Researcher: The target is a SinR family protein from Bacteroidales.

Target sequence: MNSFLVTYKLDNSTESYDDISSRLKNYPNWAKLFARTWIIRTSHSSKRVRDELADAIEGKGQIVVINITDSAWATYRINDTMLDWMKKNV

Starting nanobody, numbered sequentially along its chain: DVQLVESGGGLVQPGGSLRLSCAASGFTFSDYVMGWFRQAPGKEREFIGTISGGDGTTWYAVSEKGRFTISRDNSKNTLYLQMNSLRPEDTAVYYCARQVVIEGGLNYYYWGQGTLVTVSS

Computed backbone of the complex, before any changes:
Amino acid sequence: MNSFLVTYKLDNSTESYDDISSRLKNYPNWAKLFARTWIIRTSHSSKRVRDELADAIEGKGQIVVINITDSAWATYRINDTMLDWMKKNV
Amino acid sequence: DVQLVESGGGLVQPGGSLRLSCAASGFTFSDYVMGWFRQAPGKEREFIGTISGGDGTTWYAVSEKGRFTISRDNSKNTLYLQMNSLRPEDTAVYYCARQVVIEGGLNYYYWGQGTLVTVSS
């Protein structure tokens, strides 16, 4: 299982973010850090995650997927519930 | 008390099939996304798939599409995993899981105790 940081920006259309949010929630473990930034866990590769998310937005946006498995991390003013989740999943 | 009790594991020959069951109690089964995971010796727990509570929509991990089928019977509070064409690498403890979503921001799973599947000639 790998952990990925995912961030995205839809094109300047009136496209709803609901489709990409719903797709992100289909991964076994997920947490929404910010409006457009998530951490997920999956056995999929970063390329595959990118393709799955690009499909959810019909290619109408920008997506970055970074493998953060076993990476050092630090936070500032992140609530305890999210920190507990990150300790277990990142 | 939330309880998830897996059954149906055992020894099976390569190429064989097994159907695992998970009896759920202590919650409204139909309201929850349910899932199957497995853990082979010395490996991390691996996601198999989930099934929604409402319409029964399924989602599977890449690796075993077509061999494994998740289903549920809400009238019996039971989750199923049908496994076909089993291979020695499918040897693992299989876990039933209930998804828990915290305020729409993140998820955890409530786990059963697991059932052992051994695939060996």

Modeller: All structures and binding changes here come from a computed assessment of each variant's interface, not from measurement.

Researcher: The first trial is N107Y, in the binder's CDR3. How does it fare?

Modeller: It ranks far worse than the start, which remains our template, the design that mutations are made on. Binder Asn107 hydrogen-bonds to the backbone of target Pro28 and Trp30, while its own backbone bonds with Trp30 and Trp85. Tyrosine yields no reliable pose, plausibly because its ring cannot fit where the small amide meets the target's main chain.

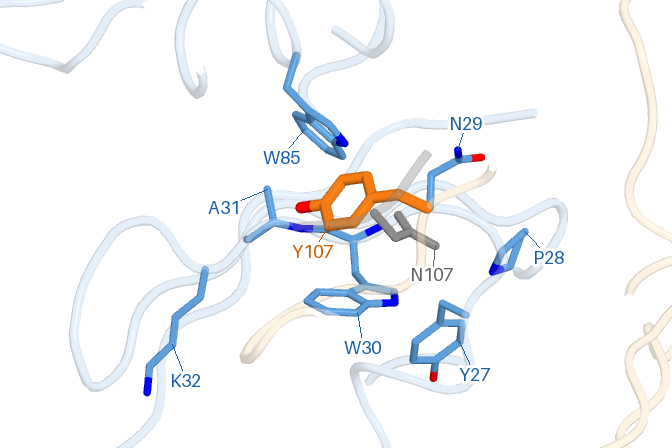
N107Y is laid onto the earlier pose, with the old side chain gray, the new one orange, and target residues including Pro28, Trp30 and Trp85 blue. Here and below, any dashes link polar atoms that lie close in one sampled model; the discussion ignores those that don't recur across predictions.

Researcher: What about L106N with Y109R, in the same loop?

Modeller: The calculation strongly disfavors the pair. Binder Leu106 rests on a largely nonpolar patch formed by target Ala31, on a strand, and the helical Thr81, Met82 and Trp85. Binder Tyr109 lies against target Pro28 and bonds to its backbone. The variant cannot be placed with confidence. An amide and a charge may suit these surfaces poorly, but their effects cannot be separated.

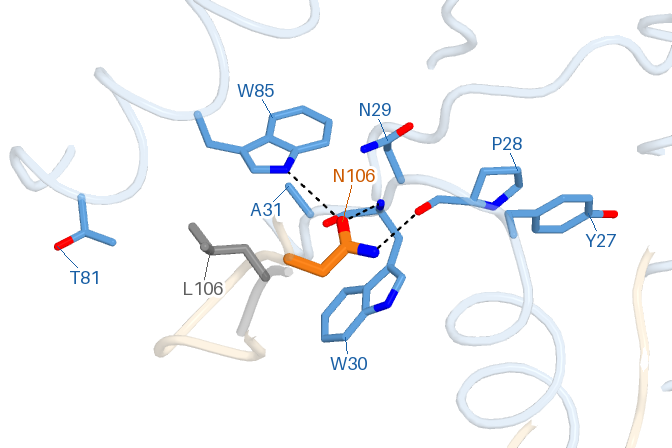
L106N is shown with target residues including Ala31, Thr81 and Trp85.

Researcher: And L106I alone?

Modeller: It ranks lower, with no dependable pose. Isoleucine matches leucine in size and is similarly hydrophobic, but it branches at the beta carbon, next to the backbone. That suggests shape matters at the target's Ala31 and Trp85 patch.

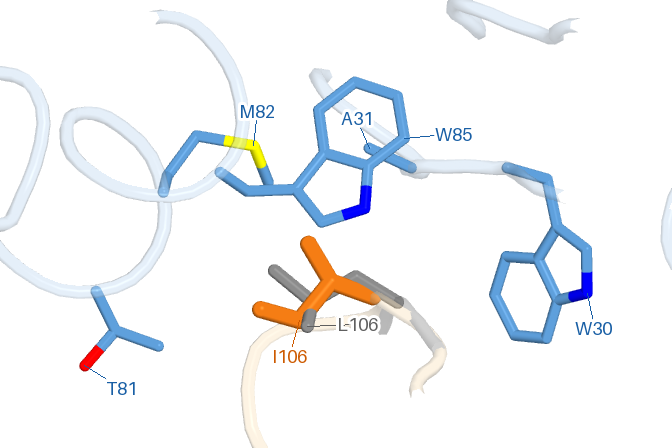
L106I appears beside target Ala31, Thr81, Met82 and Trp85.

Researcher: What happens with W59D in CDR2 and G104M in CDR3?

Modeller: Together they are expected to reduce affinity. Binder Trp59 lies against target Arg23 and Asn26 and bonds to the latter's backbone, whereas binder Gly104 only grazes target Lys25 and Trp30. The new pose is uncertain. Aspartate gives up a broad aromatic face and methionine restricts a flexible backbone position, so either could be responsible.

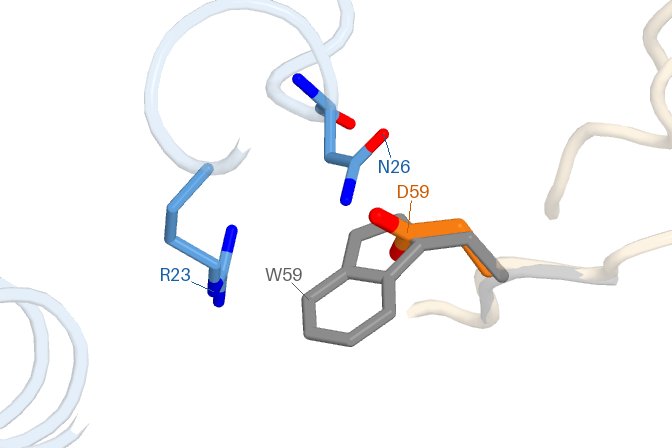
W59D is overlaid on the earlier pose near target Arg23 and Asn26.

Researcher: How does the CDR3 combination of Q99R, L106F and Y108T do?

Modeller: It ranks better and becomes the template. Binder Gln99 hardly reaches the target, but the longer arginine hydrogen-bonds to the backbone of target Lys25. Binder Phe106 covers the same patch as leucine, while Thr108 gives up the tyrosine's contact with target Trp85. The added bond may explain the gain, though no mutation is isolated here.

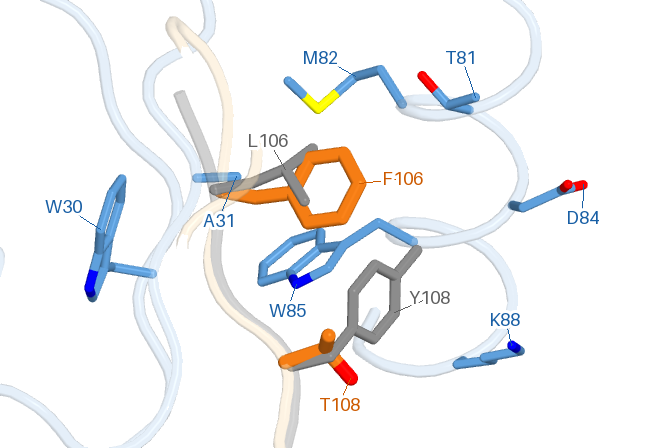
L106F and Y108T are shown with target residues including Ala31, Met82 and Trp85.

Researcher: Next comes F106Y with Y109F.

Modeller: That ranks far lower than the new template and has no trustworthy pose. One mutation brings a hydroxyl to the nonpolar patch around target Met82, where burying it could be costly. The other removes the hydroxyl that probably bonds to the backbone of target Pro28. Both may contribute.

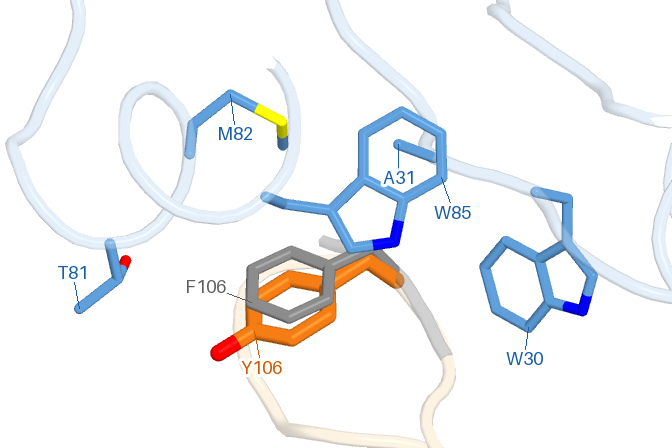
F106Y is drawn with target Ala31, Thr81, Met82 and Trp85.

Researcher: What does N107S do?

Modeller: It is disfavored. Binder Ser107 keeps the bonds to target Trp30 and Trp85 and adds one to Asn29, but loses the bond to the Pro28 backbone. Binder Val62 also loses contact with target Arg48. Serine may be too short to bridge the backbone groups that asparagine reaches.

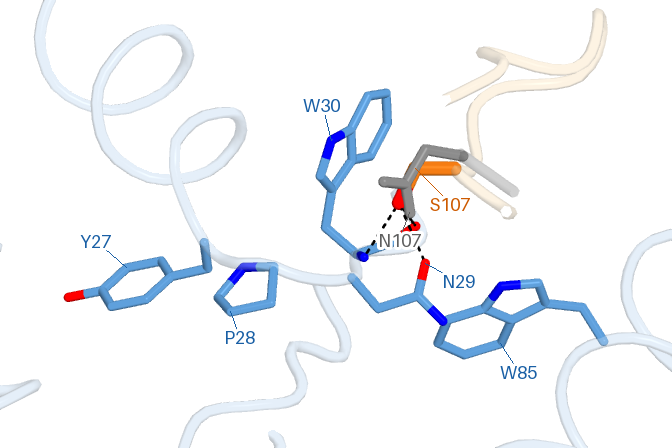
N107S appears with target Pro28, Asn29, Trp30 and Trp85.

Researcher: And F106Y paired with Y109I?

Modeller: A large drop in affinity is predicted, and the binder finds no convincing placement. Isoleucine's side chain cannot hydrogen-bond to target Pro28. Binder Tyr106 is again suspect at the nonpolar patch, but both trials containing it also alter position 109, so the blame stays unassigned.

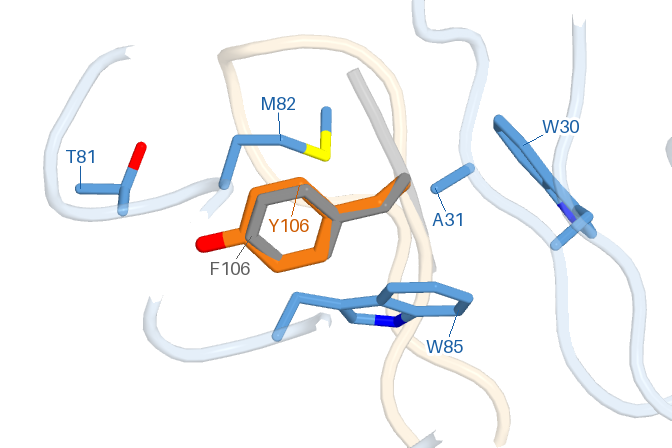
F106Y is shown near target Trp30, Ala31, Met82 and Trp85.

Researcher: How about R99T with F106V?

Modeller: This pair ranks worse. Binder Thr99 loses the bond to target Lys25, and the smaller, beta-branched Val106 no longer reaches target Thr81. Elsewhere, binder Thr50 gains a bond to the backbone of target Asn26, but the salt bridge from binder Glu44 to target Arg41 disappears. So do the contacts of binder Val62 and Asn107 with target Arg48 and Trp85, respectively, suggesting a wider shift in the interface.

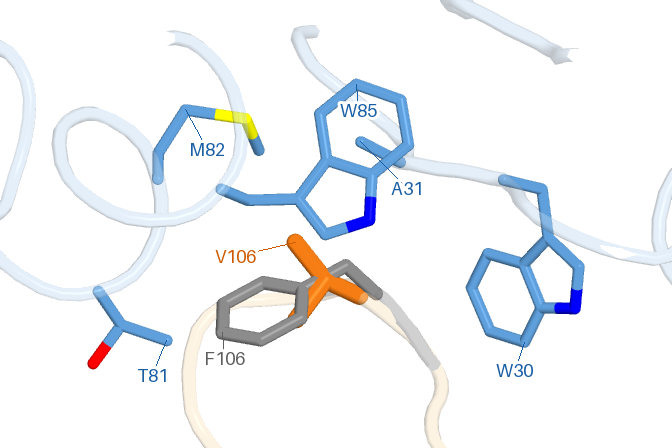
F106V is drawn beside target Ala31, Thr81, Met82 and Trp85.

Researcher: What is the outcome for Y109W?

Modeller: It is expected to enhance affinity and is carried into the template. Tryptophan keeps the bond to the backbone of target Pro28, presumably through its ring NH. The tyrosine's packing against that proline is lost, but Phe37 of the binder's framework now meets it. The larger ring may seat Pro28 better against the framework.

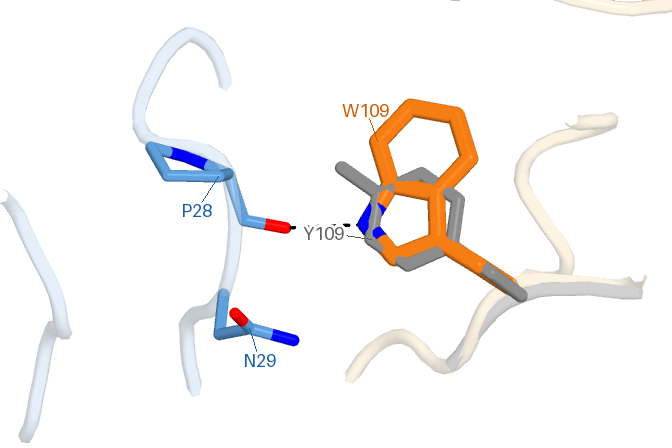
Y109W is shown with target Pro28 and Asn29.

Researcher: The next trial combines V101I and N107F, both in CDR3.

Modeller: It ranks far worse. In the template, binder Val101 and Asn107 both lean on target Trp30, and the variant has no reliable pose. Phenylalanine adds bulk and cannot make asparagine's side-chain bonds. That echoes N107Y, although the larger residue at 101 may also contribute.

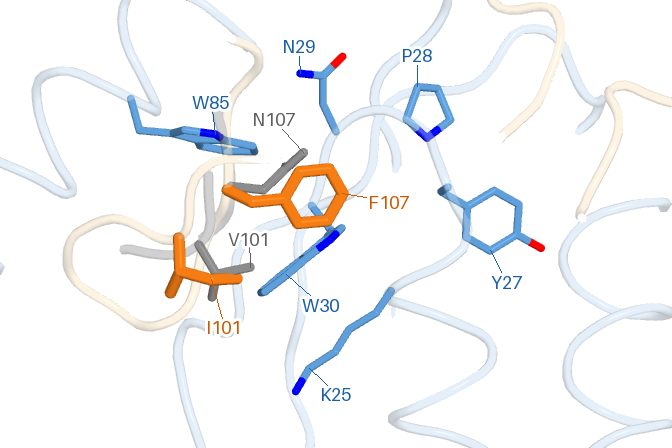
N107F and V101I are laid onto the earlier pose near target Lys25, Pro28 and Trp30.

Researcher: What about V101A, N107Q and W109L together?

Modeller: They are strongly disfavored. The pose is too uncertain to show why, but each has a possible cost. Alanine offers target Trp30 less surface, glutamine carries its amide one carbon farther out than asparagine, and leucine has no side-chain donor for the backbone of target Pro28.

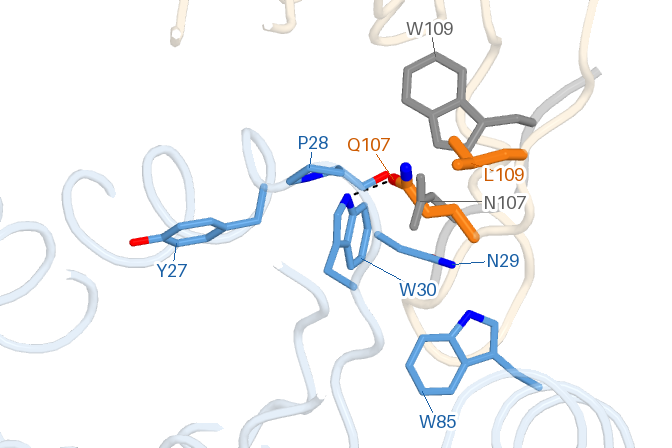
N107Q and W109L appear with target Pro28, Asn29, Trp30 and Trp85.

Researcher: And F106A by itself?

Modeller: It ranks about the same, and the template keeps Phe106. Alanine still touches target Ala31 and Trp85 but loses Thr81 and Met82. Meanwhile, binder Ile102 comes into contact with target Thr81 and Trp85, and binder Asn107 with target Asn29. Neighbors appear to compensate, so bulk at 106 seems dispensable.

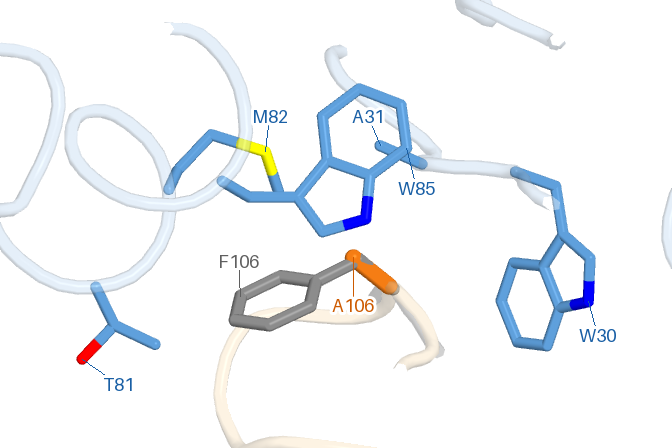
F106A is shown beside target Ala31, Thr81, Met82 and Trp85.

Researcher: How do G104Y and T108I fare?

Modeller: They rank lower. Binder Tyr104 only brushes target Lys32 and Met82, as the glycine does in this template, and binder Ile108 makes marginal contact with target Trp85, where threonine has nothing steady. These contacts do not explain the decline.

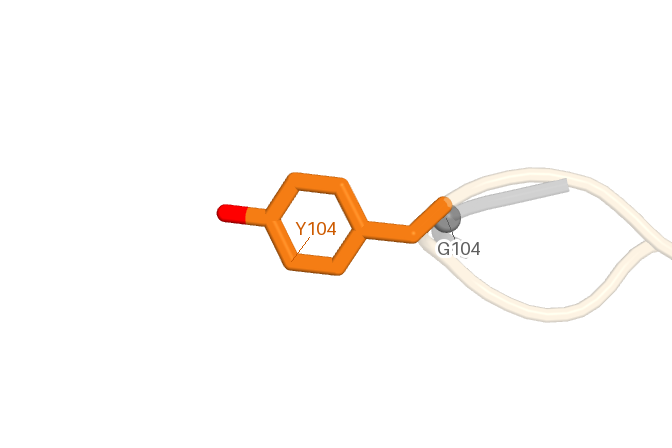
G104Y is shown with no target residue close enough to be drawn.

Researcher: What about W59M with T108S?

Modeller: The pair is expected to reduce affinity. Binder Met59 keeps contact with target Arg23 and Asn26 and adds Tyr27, while position 108 stays free of steady contact. Binder Phe47 gains contact with target Met1, and the backbone of binder Tyr60 bonds to target His44, but binder Phe37 leaves target Pro28. The additions may not make up for that loss or for replacing a rigid ring, though an effect of serine on the loop is also possible.

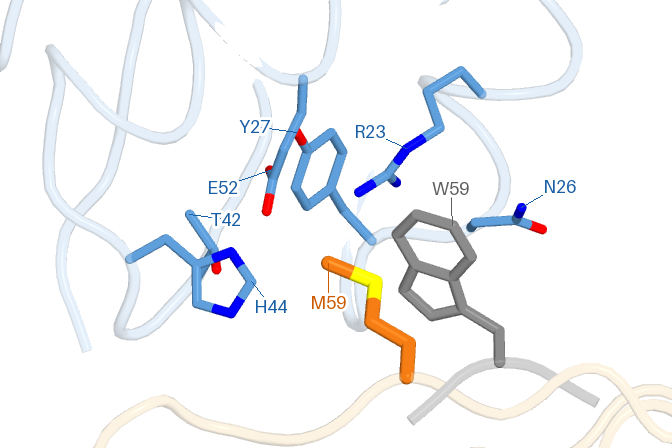
W59M is drawn with target residues including Arg23, Asn26, Tyr27 and His44.

Researcher: Next is G105L with F106L.

Modeller: The calculation favors this pair, and it becomes the template. Binder Leu105 keeps the glycine's main-chain bond with target Lys32 and now also rests against that residue, whose long hydrocarbon stem can suit a nonpolar partner. Position 106 returns to leucine and covers the same patch as phenylalanine. The Lys32 contact is a plausible source of the gain, but the mutations are not tested separately.

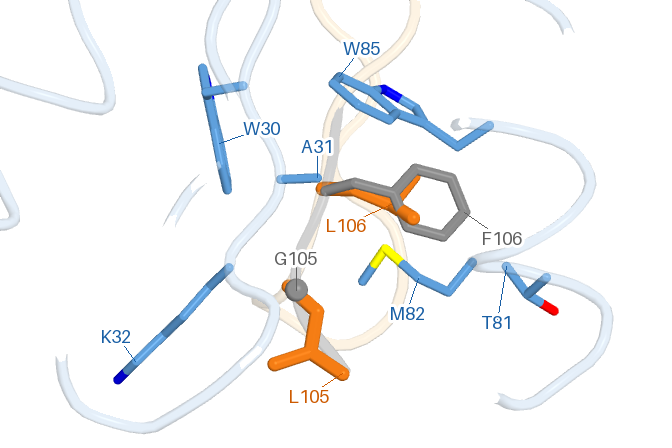
F106L and G105L appear with target Ala31, Lys32, Met82 and Trp85.

Researcher: How does L106W compare?

Modeller: It ranks worse, so leucine stays. Tryptophan touches the same target residues, Ala31, Thr81, Met82 and Trp85, so the contacts alone give no reason. Its large, rigid ring may fit the patch less comfortably.

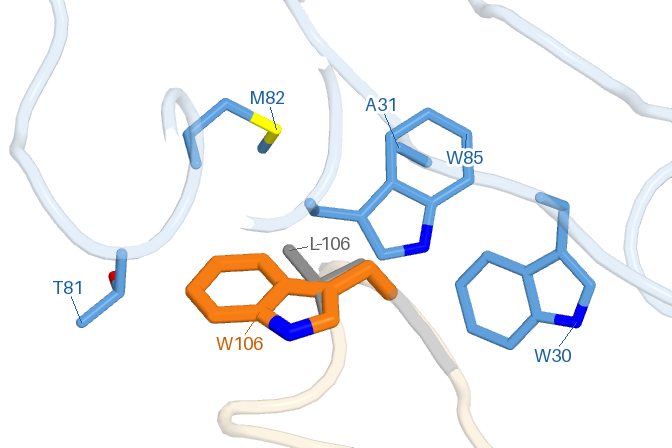
L106W is shown against target Ala31, Thr81, Met82 and Trp85.

Researcher: Which design ranks highest overall?

Modeller: The one carrying Q99R, G105L, Y108T and Y109W. It ranks far better than the start, and its interface is predicted with moderate confidence.

Final sequence: DVQLVESGGGLVQPGGSLRLSCAASGFTFSDYVMGWFRQAPGKEREFIGTISGGDGTTWYAVSEKGRFTISRDNSKNTLYLQMNSLRPEDTAVYYCARRVVIEGLLNTWYWGQGTLVTVSS

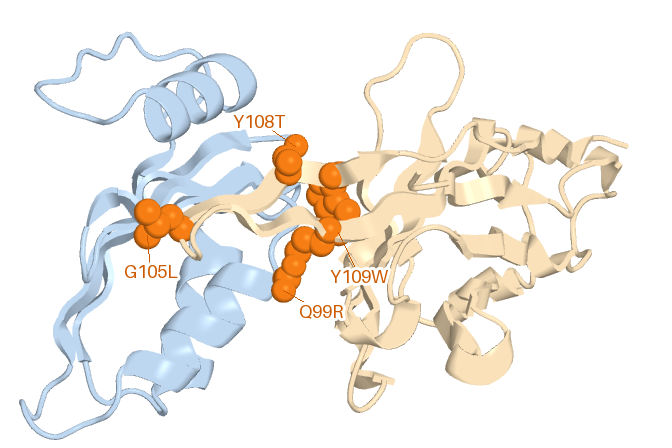
The whole final complex shows the target in pale blue and the binder in pale orange, with side chains that differ from the start as orange spheres.

Researcher: What does this target want from a binder?

Modeller: The predictions favor a CDR3 that hydrogen-bonds to the target's backbone between Lys25 and Lys32. Binder Asn107 is central, as every variant replacing it ranks lower. At binder position 109 they favor an aromatic hydrogen-bond donor, with tryptophan ahead of tyrosine. The binder's long Arg99 and nonpolar Leu105 engage target Lys25 and Lys32, though each is supported only in combination.

Around those bonds, the favored designs keep binder Val101 on target Trp30, Trp59 on target Arg23 and Asn26, and framework Phe37 and Phe47 on target Pro28. Binder position 106 suits leucine or phenylalanine and tolerates alanine. The calculation disfavors tryptophan and beta-branching there and, less certainly, polar groups. It also argues against enlarging Asn107 or removing the donor at 109, although the latter is seen only alongside other mutations.